# Tuning a nanobody against a PadR family regulator

The surface this nanobody covers is a protruding, proline-rich loop, together with the neighboring strands and helices, on a PadR family transcriptional regulator from Bacteroidota. All structures and binding effects described here come from computation, and none has been measured.

Target sequence: MGNSENTEKPEGGVERAATAQAQMRKGVLELCILSILSQGDAYPTEIIDKLKDTKLVVVEGTLYPLLTRLKNTGLLGYRWEESTSGPPRKYYKLTEIGAQYLKELQLSWTELVDAVNKTIEKGKNNI

Starting nanobody: QVQLQESGGGLVQPGGSLRLSCAASGSISDYADVGWYRQAPGKQREPVAISTYGDDPDYAEPVKGRFTISRDNAQNKVYLQMNSLKPEDTAVYYCWLRKFGSDDASWGQGTQVTVSS

The two are predicted to dock like this:
Amino acid sequence: MGNSENTEKPEGGVERAATAQAQMRKGVLELCILSILSQGDAYPTEIIDKLKDTKLVVVEGTLYPLLTRLKNTGLLGYRWEESTSGPPRKYYKLTEIGAQYLKELQLSWTELVDAVNKTIEKGKNNI
Amino acid sequence: QVQLQESGGGLVQPGGSLRLSCAASGSISDYADVGWYRQAPGKQREPVAISTYGDDPDYAEPVKGRFTISRDNAQNKVYLQMNSLKPEDTAVYYCWLRKFGSDDASWGQGTQVTVSS
Repeated sequence: MGNSENTEKPEGGVERAATAQAQMRKGVLELCILSILSQGDAYPTEIIDKLKDTKLVVVEGTLYPLLTRLKNTGLLGYRWEESTSGPPRKYYKLTEIGAQYLKELQLSWTELVDAVNKTIEKGKNNI
Repeated sequence: QVQLQESGGGLVQPGGSLRLSCAASGSISDYADVGWYRQAPGKQREPVAISTYGDDPDYAEPVKGRFTISRDNAQNKVYLQMNSLKPEDTAVYYCWLRKFGSDDASWGQGTQVTVSS
């Protein structure tokens, strides 16, 4: 068994941190989408634009399946908005069940952030 | 940008069936939305069927239960199966595709469907 007291710098620490950051961002994407839709109905392009404003970059290939999953579980509804010049747009909206779920997610997020921050603070003086 | 060509229209008696096909000049796998519009003489065009990536299709109320949209990404085609046709289904039918996250759409030139007694 190797000596665990070795303080060798972890290989690819910056690359591993960037990967972990991307995974954490994906883990909160549902909360962010529901929060955006709580402020008004939106077409997927508008959702992407609002996420870019918060530096949460999402590609369409990730967003569309997630919106469909959220709709199929009853958290979102939708309507088609007709157009005289082009195809209709699919506007997503938050359902009442979705709004209730969003409140629970916001509480869970706050509790998680607090727990994580307390844990990190306790560890700072040991390193 | 893909080019679209509809086919399968024609004259049919009430109660009959037609299958419309929309052939794309290239890959359609990057297109989130596919659909069909129709326009009857003297009327505004109206949506008929819409399929969004990863979701069940939506149909206009007059065609629910009679029409079925489908797509074949491997053959780069979109279809509209039209059953139990009625005179009020007489129109020019257009297919369209819209890429993920875009407002721009590719349109076909249309195919005439005529349902007459």

Numbering runs sequentially along each chain, with no antibody scheme. Changed residues always belong to the binder, and the partners they touch to the target. Each design is compared with the parent sequence, meaning the best one so far.

At the start, the binder's framework and CDR3 surround target Pro87, while CDR2 reaches across target Trp80 toward Tyr64 and Lys71.

## Threonine 52 to glutamine, aspartate 55 to tryptophan, serine 102 to aspartate

In CDR2, Thr52 rests on target Tyr64, while Asp55 touches Thr68 and forms salt bridges with Lys71 and Lys90. Ser102 in CDR3 grazes target Thr45. The changes leave the nanobody a stronger predicted binder, and this design becomes the parent sequence.

The pose shifts. Trp55 lies against target Lys71, Tyr78, Lys90 and Tyr92, Gln52 hydrogen-bonds to the Lys90 backbone, and the Asp102 backbone bonds to Arg89. Binder Asp58 takes over the Lys90 salt bridge. Tyrosine rings and lysine methylenes plausibly suit a broad indole, though the three changes share the credit.

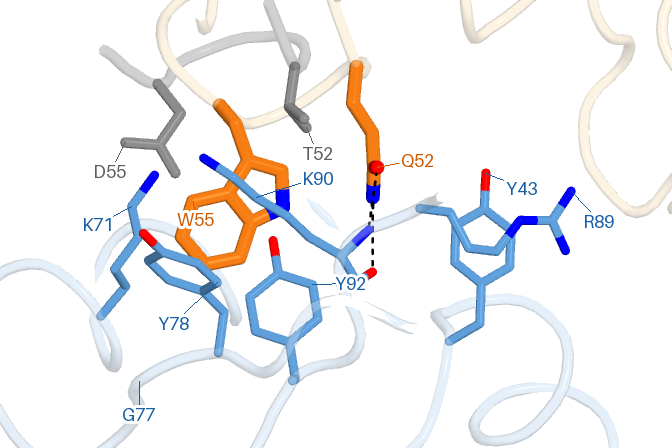
Aspartate 55 to tryptophan and threonine 52 to glutamine (old side chains gray, new orange), with target Lys71, Tyr78, Lys90 and Tyr92 in blue. Dashes in these pictures mark polar contacts in a single prediction; the text follows the consensus of the predictions, so the two can differ.

## Alanine 32 to threonine, glycine 101 to arginine

Ala32 in CDR1 and Gly101 in CDR3 both brush target Tyr43, with Gly101 also near Thr45. The computed result is that this pair favors complex formation, so both changes join the parent sequence.

Arg101 forms a salt bridge with target Asp49, while Thr32 stays peripheral. Binder Asp33 now leans on Tyr43, and Trp55 on Pro44. The new charge pair is the likeliest contributor.

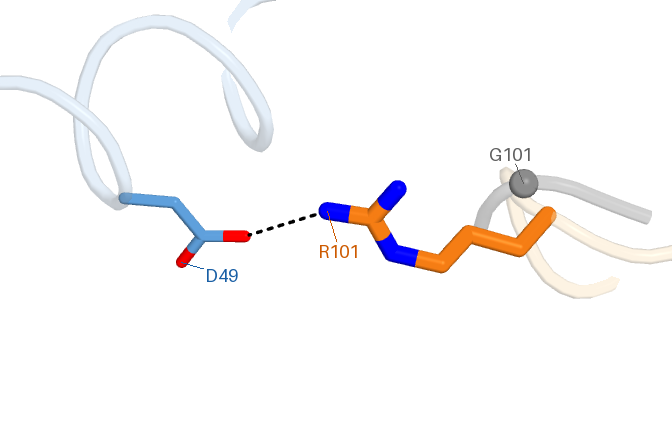
Glycine 101 to arginine beside target Asp49, with the old binder laid onto the new pose.

## Threonine 32 to lysine, phenylalanine 100 to tyrosine

Thr32 skims target Tyr43 and Thr45. Phe100 in CDR3 sits on Tyr43 and Glu46, its backbone bonded to Arg89. In this variant, predicted recognition is far poorer than in the parent sequence, which stays.

Lys32 pairs with target Glu60 and Tyr100 hydrogen-bonds to Asp49, while binder Asp33 stops packing against Tyr43. These contacts don't readily explain so large a drop.

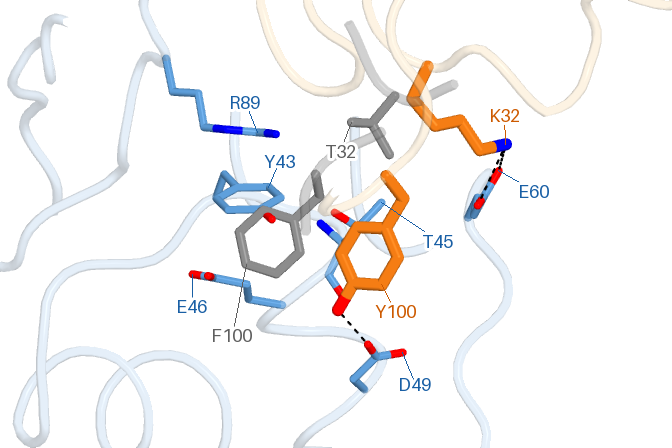
Phenylalanine 100 to tyrosine and threonine 32 to lysine, with target Tyr43, Asp49 and Glu60.

## Threonine 32 to isoleucine, aspartate 33 to threonine

Thr32 has only glancing contacts, while its CDR1 neighbor Asp33 both packs against and hydrogen-bonds to target Tyr43. This binder is predicted to underperform the parent sequence badly.

No reliable pose emerges. Threonine may be a poor substitute for the carboxylate facing Tyr43, but the isoleucine could also matter.

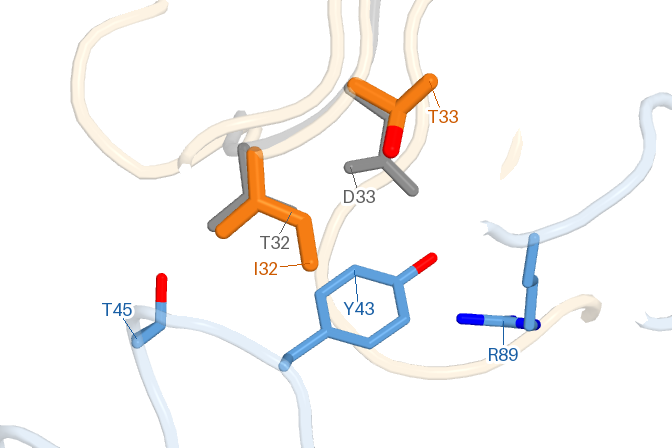
Threonine 32 to isoleucine and aspartate 33 to threonine, laid onto the earlier pose near target Tyr43 and Thr45.

## Glutamine 52 to leucine, tryptophan 96 to serine

Gln52 hydrogen-bonds to the backbone of target Lys90, and Trp96 in CDR3 presses on Pro87. The predicted binding verdict is strongly unfavorable.

Leu52 still touches Lys90, but its side chain cannot hydrogen-bond. Ser96 offers Pro87 much less surface, and binder Tyr37 loses that proline too. Aromatic rings pack well against proline, so both changes plausibly cost something.

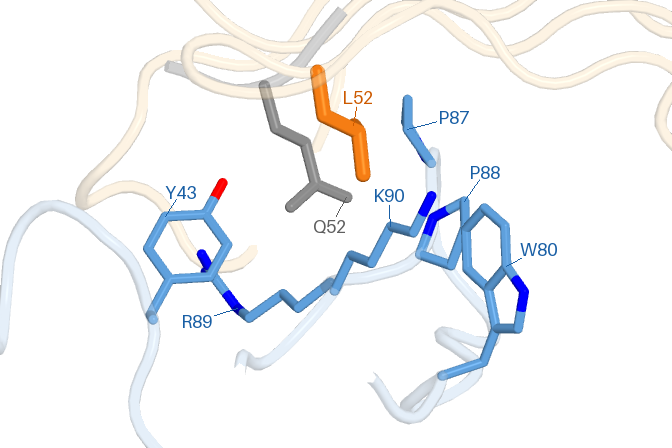
Glutamine 52 to leucine, with target Pro88, Arg89 and Lys90.

## Aspartate 33 to tyrosine, tyrosine 53 to leucine, phenylalanine 100 to tyrosine

Asp33 and Phe100 share target Tyr43, while Tyr53 in CDR2 hardly reaches Pro44. The changes leave a much weaker predicted binder.

The complex cannot be placed with confidence. Two enlarged side chains might crowd Tyr43, but that is a guess.

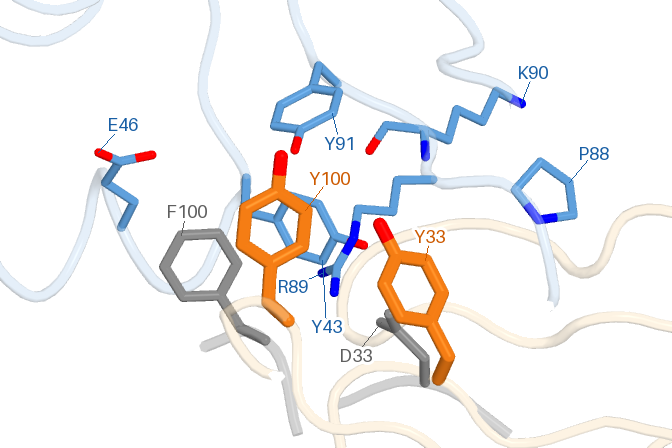
Phenylalanine 100 to tyrosine and aspartate 33 to tyrosine, laid onto the earlier pose near target Tyr43 and Glu46.

## Tryptophan 55 to leucine, lysine 99 to tryptophan

Trp55 fits among target Pro44, Lys71, Tyr78, Lys90, Tyr91 and Tyr92. Lys99 in CDR3 just brushes Arg89. The pair is expected to strongly disfavor complex formation.

There is no dependable pose. Leucine is hydrophobic but probably too small to span that patch, and the added bulk at 99 may contribute.

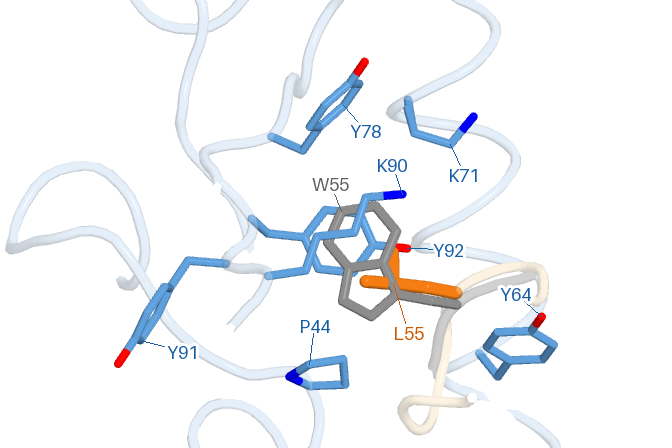
Tryptophan 55 to leucine, laid onto the earlier pose among target Pro44, Lys71, Tyr78 and Tyr92.

## Aspartate 33 to serine, isoleucine 50 to leucine, aspartate 103 to tryptophan

Asp33 holds target Tyr43, Ile50 in CDR2 sits against Trp80 and Pro88, and Asp103 in CDR3 skirts Ser85 and Arg89. Modelled recognition falls far below that of the parent sequence.

The pose is too uncertain to read. Even leucine's different branching could disturb a close fit, but the three effects cannot be separated.

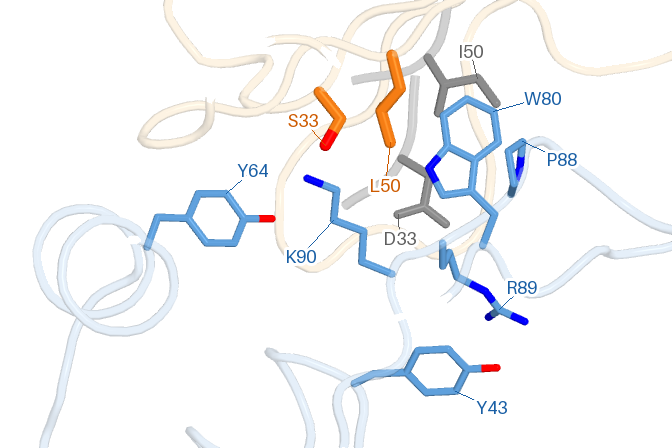
Isoleucine 50 to leucine and aspartate 33 to serine, with target Tyr43, Trp80 and Pro88.

## Glutamine 52 to glutamate, tryptophan 55 to aspartate

Both original residues pack on target Lys90 and bond to its backbone, with Trp55 also covering the nearby tyrosines. This binder is predicted to trail the parent sequence by a wide margin.

In a shifted pose, Glu52 pairs with target Lys90 and Asp55 with Lys71. Those salt bridges apparently cannot replace the indole's packing, perhaps because charges pay a price for shedding water.

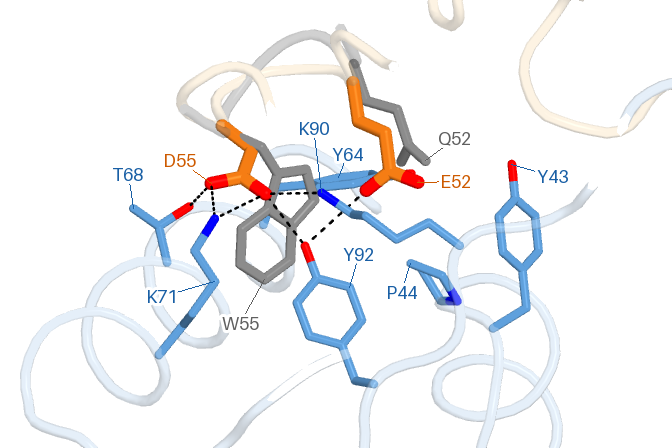
Tryptophan 55 to aspartate and glutamine 52 to glutamate near target Lys71 and Lys90, with the old binder laid onto the new pose.

## Aspartate 33 to serine, phenylalanine 100 to valine

Asp33 bonds to target Tyr43, and Phe100 spans Tyr43 and Glu46. The computed verdict on binding is heavily unfavorable.

Ser33 makes no lasting contact, and Val100 keeps only Tyr43, losing the backbone bond to Arg89. The shorter side chains probably leave this helical edge poorly covered.

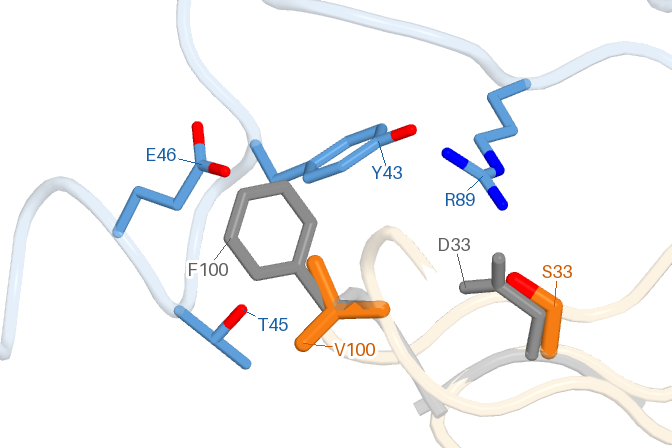
Phenylalanine 100 to valine and aspartate 33 to serine, with target Tyr43, Glu46 and Arg89.

## Arginine 101 to asparagine, aspartate 102 to leucine

Arg101 pairs with target Asp49, and Asp102 bonds to Arg89 through its own backbone. The changes leave a weaker predicted binder, though the loss is not a drastic one.

Leu102 keeps the backbone bond, whereas the shorter, neutral Asn101 has no stable partner. That points to the missing salt bridge, although removing an acid near Arg89 could also count.

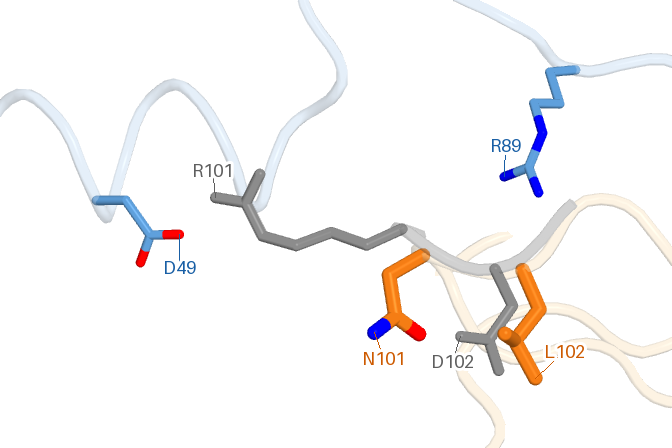
Aspartate 102 to leucine and arginine 101 to asparagine, with target Asp49 and Arg89.

## Threonine 32 to alanine, tryptophan 55 to aspartate, arginine 101 to serine

Thr32 lies near target Tyr43, Trp55 covers the lysine and tyrosine patch, and Arg101 reaches Asp49. In the prediction, these changes sharply disfavor complex formation.

The binder shifts, with Ala32 on target Tyr64 and Asp55 bridging Lys71 and Lys90, much as at the start. Ser101 finds no partner. Giving up both the indole and the Asp49 pairing probably explains the loss.

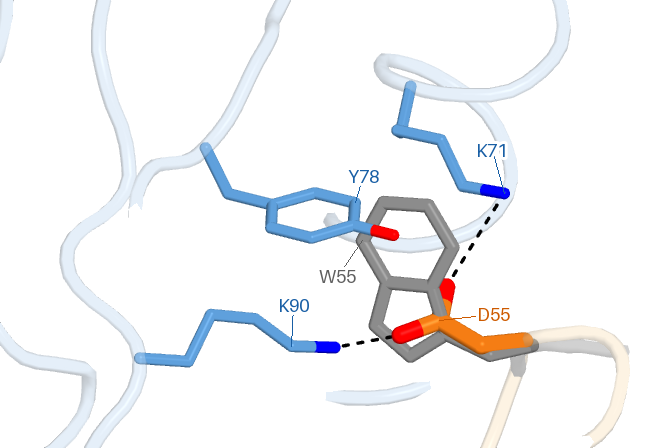
Tryptophan 55 to aspartate near target Lys71, Tyr78 and Lys90, with the old binder laid onto the new pose.

## Glycine 54 to alanine, aspartate 102 to glutamine

Both residues bond through their backbones, Gly54 in CDR2 to target Tyr92 and Asp102 to Arg89. Predicted recognition is much poorer than with the parent sequence.

Both bonds survive, and Ala54 adds contact with target Pro44 and Tyr64. However, binder Trp55 loses Tyr91 and Asp33 no longer packs on Tyr43. The methyl may nudge CDR2, but these small differences hardly account for the drop.

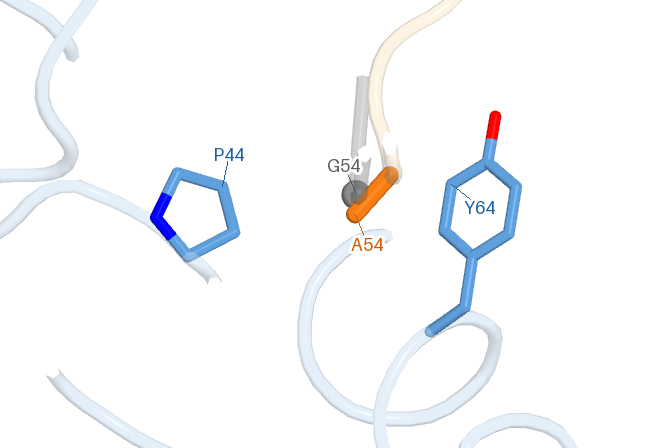
Glycine 54 to alanine, with target Pro44 and Tyr64.

## Threonine 32 to alanine, tryptophan 55 to tyrosine, aspartate 58 to asparagine

Thr32 is at the rim and Trp55 is in its broad patch. Asp58 in CDR2 lies on target Trp80 and pairs with Lys90. This binder is expected to fall well short of the parent sequence.

No trustworthy pose results. A smaller ring and a neutralized charge could each loosen the grip on Lys90.

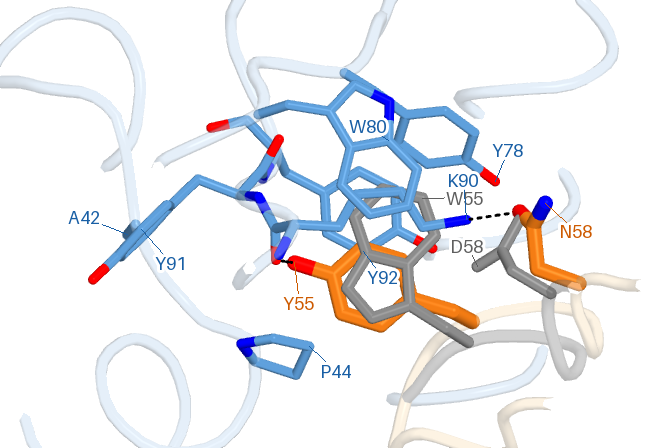
Tryptophan 55 to tyrosine and aspartate 58 to asparagine, with target Tyr78, Trp80, Lys90 and Tyr92.

## Threonine 32 to valine, aspartate 58 to asparagine, arginine 98 to tyrosine

Thr32 grazes target Tyr43 and Asp58 pairs with Lys90. Arg98 in CDR3 hydrogen-bonds to the backbones of Pro87 and Pro88, despite lying near the like-charged Arg89. The modelled binding verdict is decidedly unfavorable.

The pose remains unresolved. Any relief from repulsion may be outweighed by losing arginine's hydrogen bonds and the Lys90 pairing.

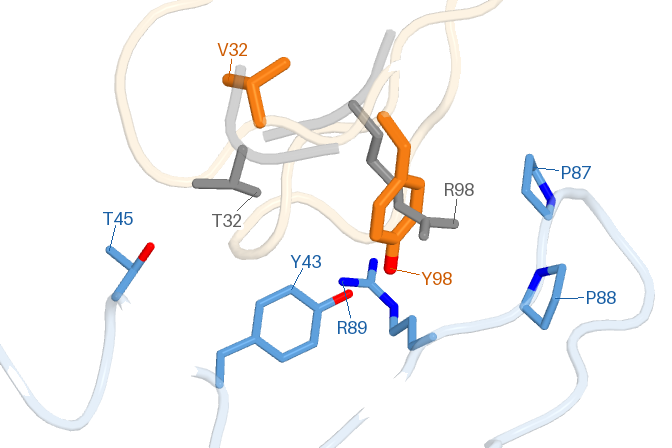
Arginine 98 to tyrosine and threonine 32 to valine, laid onto the earlier pose near target Tyr43, Pro87, Pro88 and Arg89.

## Tryptophan 55 to aspartate, aspartate 104 to lysine

Trp55 packs widely around target Lys90, while Asp104 in CDR3 only skims Ser85. The changes leave a far weaker predicted binder.

The pose shifts and Asp55 regains its original contacts with target Thr68, Lys71 and Lys90. Binder Gln52 loses its backbone bond to Lys90, and Lys104 engages nothing consistently. With position 104 so peripheral, the missing indole is the likelier cause.

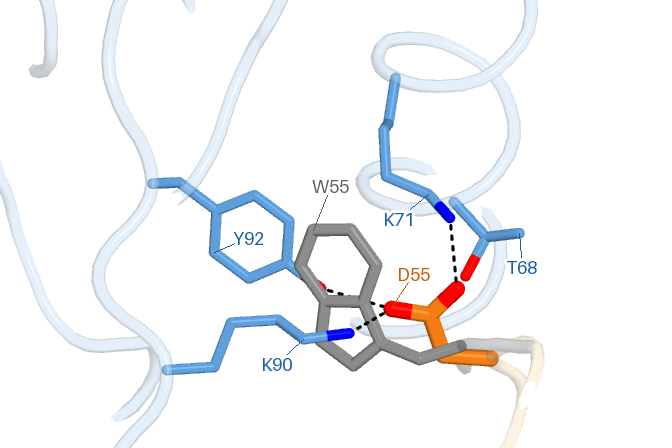
Tryptophan 55 to aspartate near target Thr68, Lys71 and Lys90, with the old binder laid onto the new pose.

## Aspartate 33 to isoleucine, tryptophan 55 to aspartate

Asp33 engages target Tyr43, and Trp55 touches the adjacent Pro44 along with the strand tyrosines. The pair is computed to disfavor complex formation strongly.

No convincing pose appears, possibly because CDR1 and CDR2 lose their footholds together.

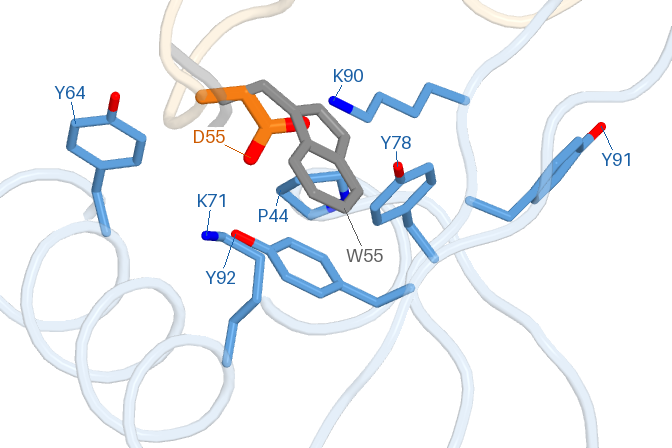
Tryptophan 55 to aspartate, laid onto the earlier pose among target Pro44, Tyr78, Lys90 and Tyr92.

## Isoleucine 50 to valine, arginine 98 to phenylalanine

Ile50 packs against target Trp80 and Pro88, and Arg98 bonds to the proline loop's backbone. Predicted recognition is far below that of the parent sequence.

Without a reliable pose the reason is tentative, but valine has less reach and phenylalanine's ring cannot donate hydrogen bonds.

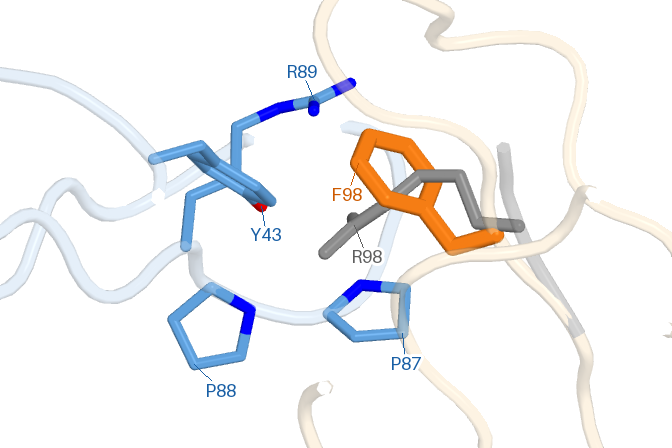
Arginine 98 to phenylalanine, laid onto the earlier pose near target Pro87, Pro88 and Arg89.

## What this target wants from a binder

The best design is the second, carrying Thr32, Gln52, Trp55, Arg101 and Asp102. It is predicted to bind far better than the starting nanobody, with moderate confidence in its interface.

Final nanobody: QVQLQESGGGLVQPGGSLRLSCAASGSISDYTDVGWYRQAPGKQREPVAISQYGWDPDYAEPVKGRFTISRDNAQNKVYLQMNSLKPEDTAVYYCWLRKFRDDDASWGQGTQVTVSS

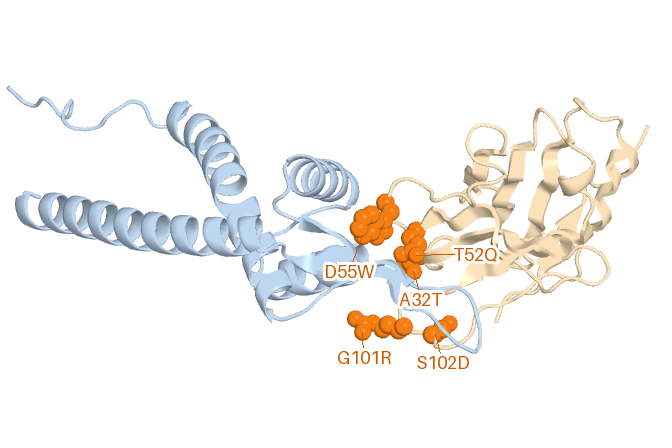
The final complex, with the target pale blue, the binder pale orange and side chains that differ from the start as orange spheres.

No change was tested alone, so these preferences are inferences. The predictions favor a large aromatic at binder position 55, where tryptophan covers the target's lysine and tyrosine patch. Beside it, they favor glycine at 54, glutamine at 52 for the backbone of target Lys90, and aspartate at 58 for its charge.

The target's proline loop appears to suit binder Tyr37, Trp96 and Trp107 around Pro87, Ile50 against Pro88 and Trp80, and Arg98 donating hydrogen bonds to the loop backbone. At the helical edge, the predictions favor binder Asp33 and Phe100 against target Tyr43, with a long positive side chain at 101 reaching Asp49.

They argue against shrinking Trp55, replacing Asp33, swapping Arg98 for an aromatic, or trading broad packing for extra salt bridges.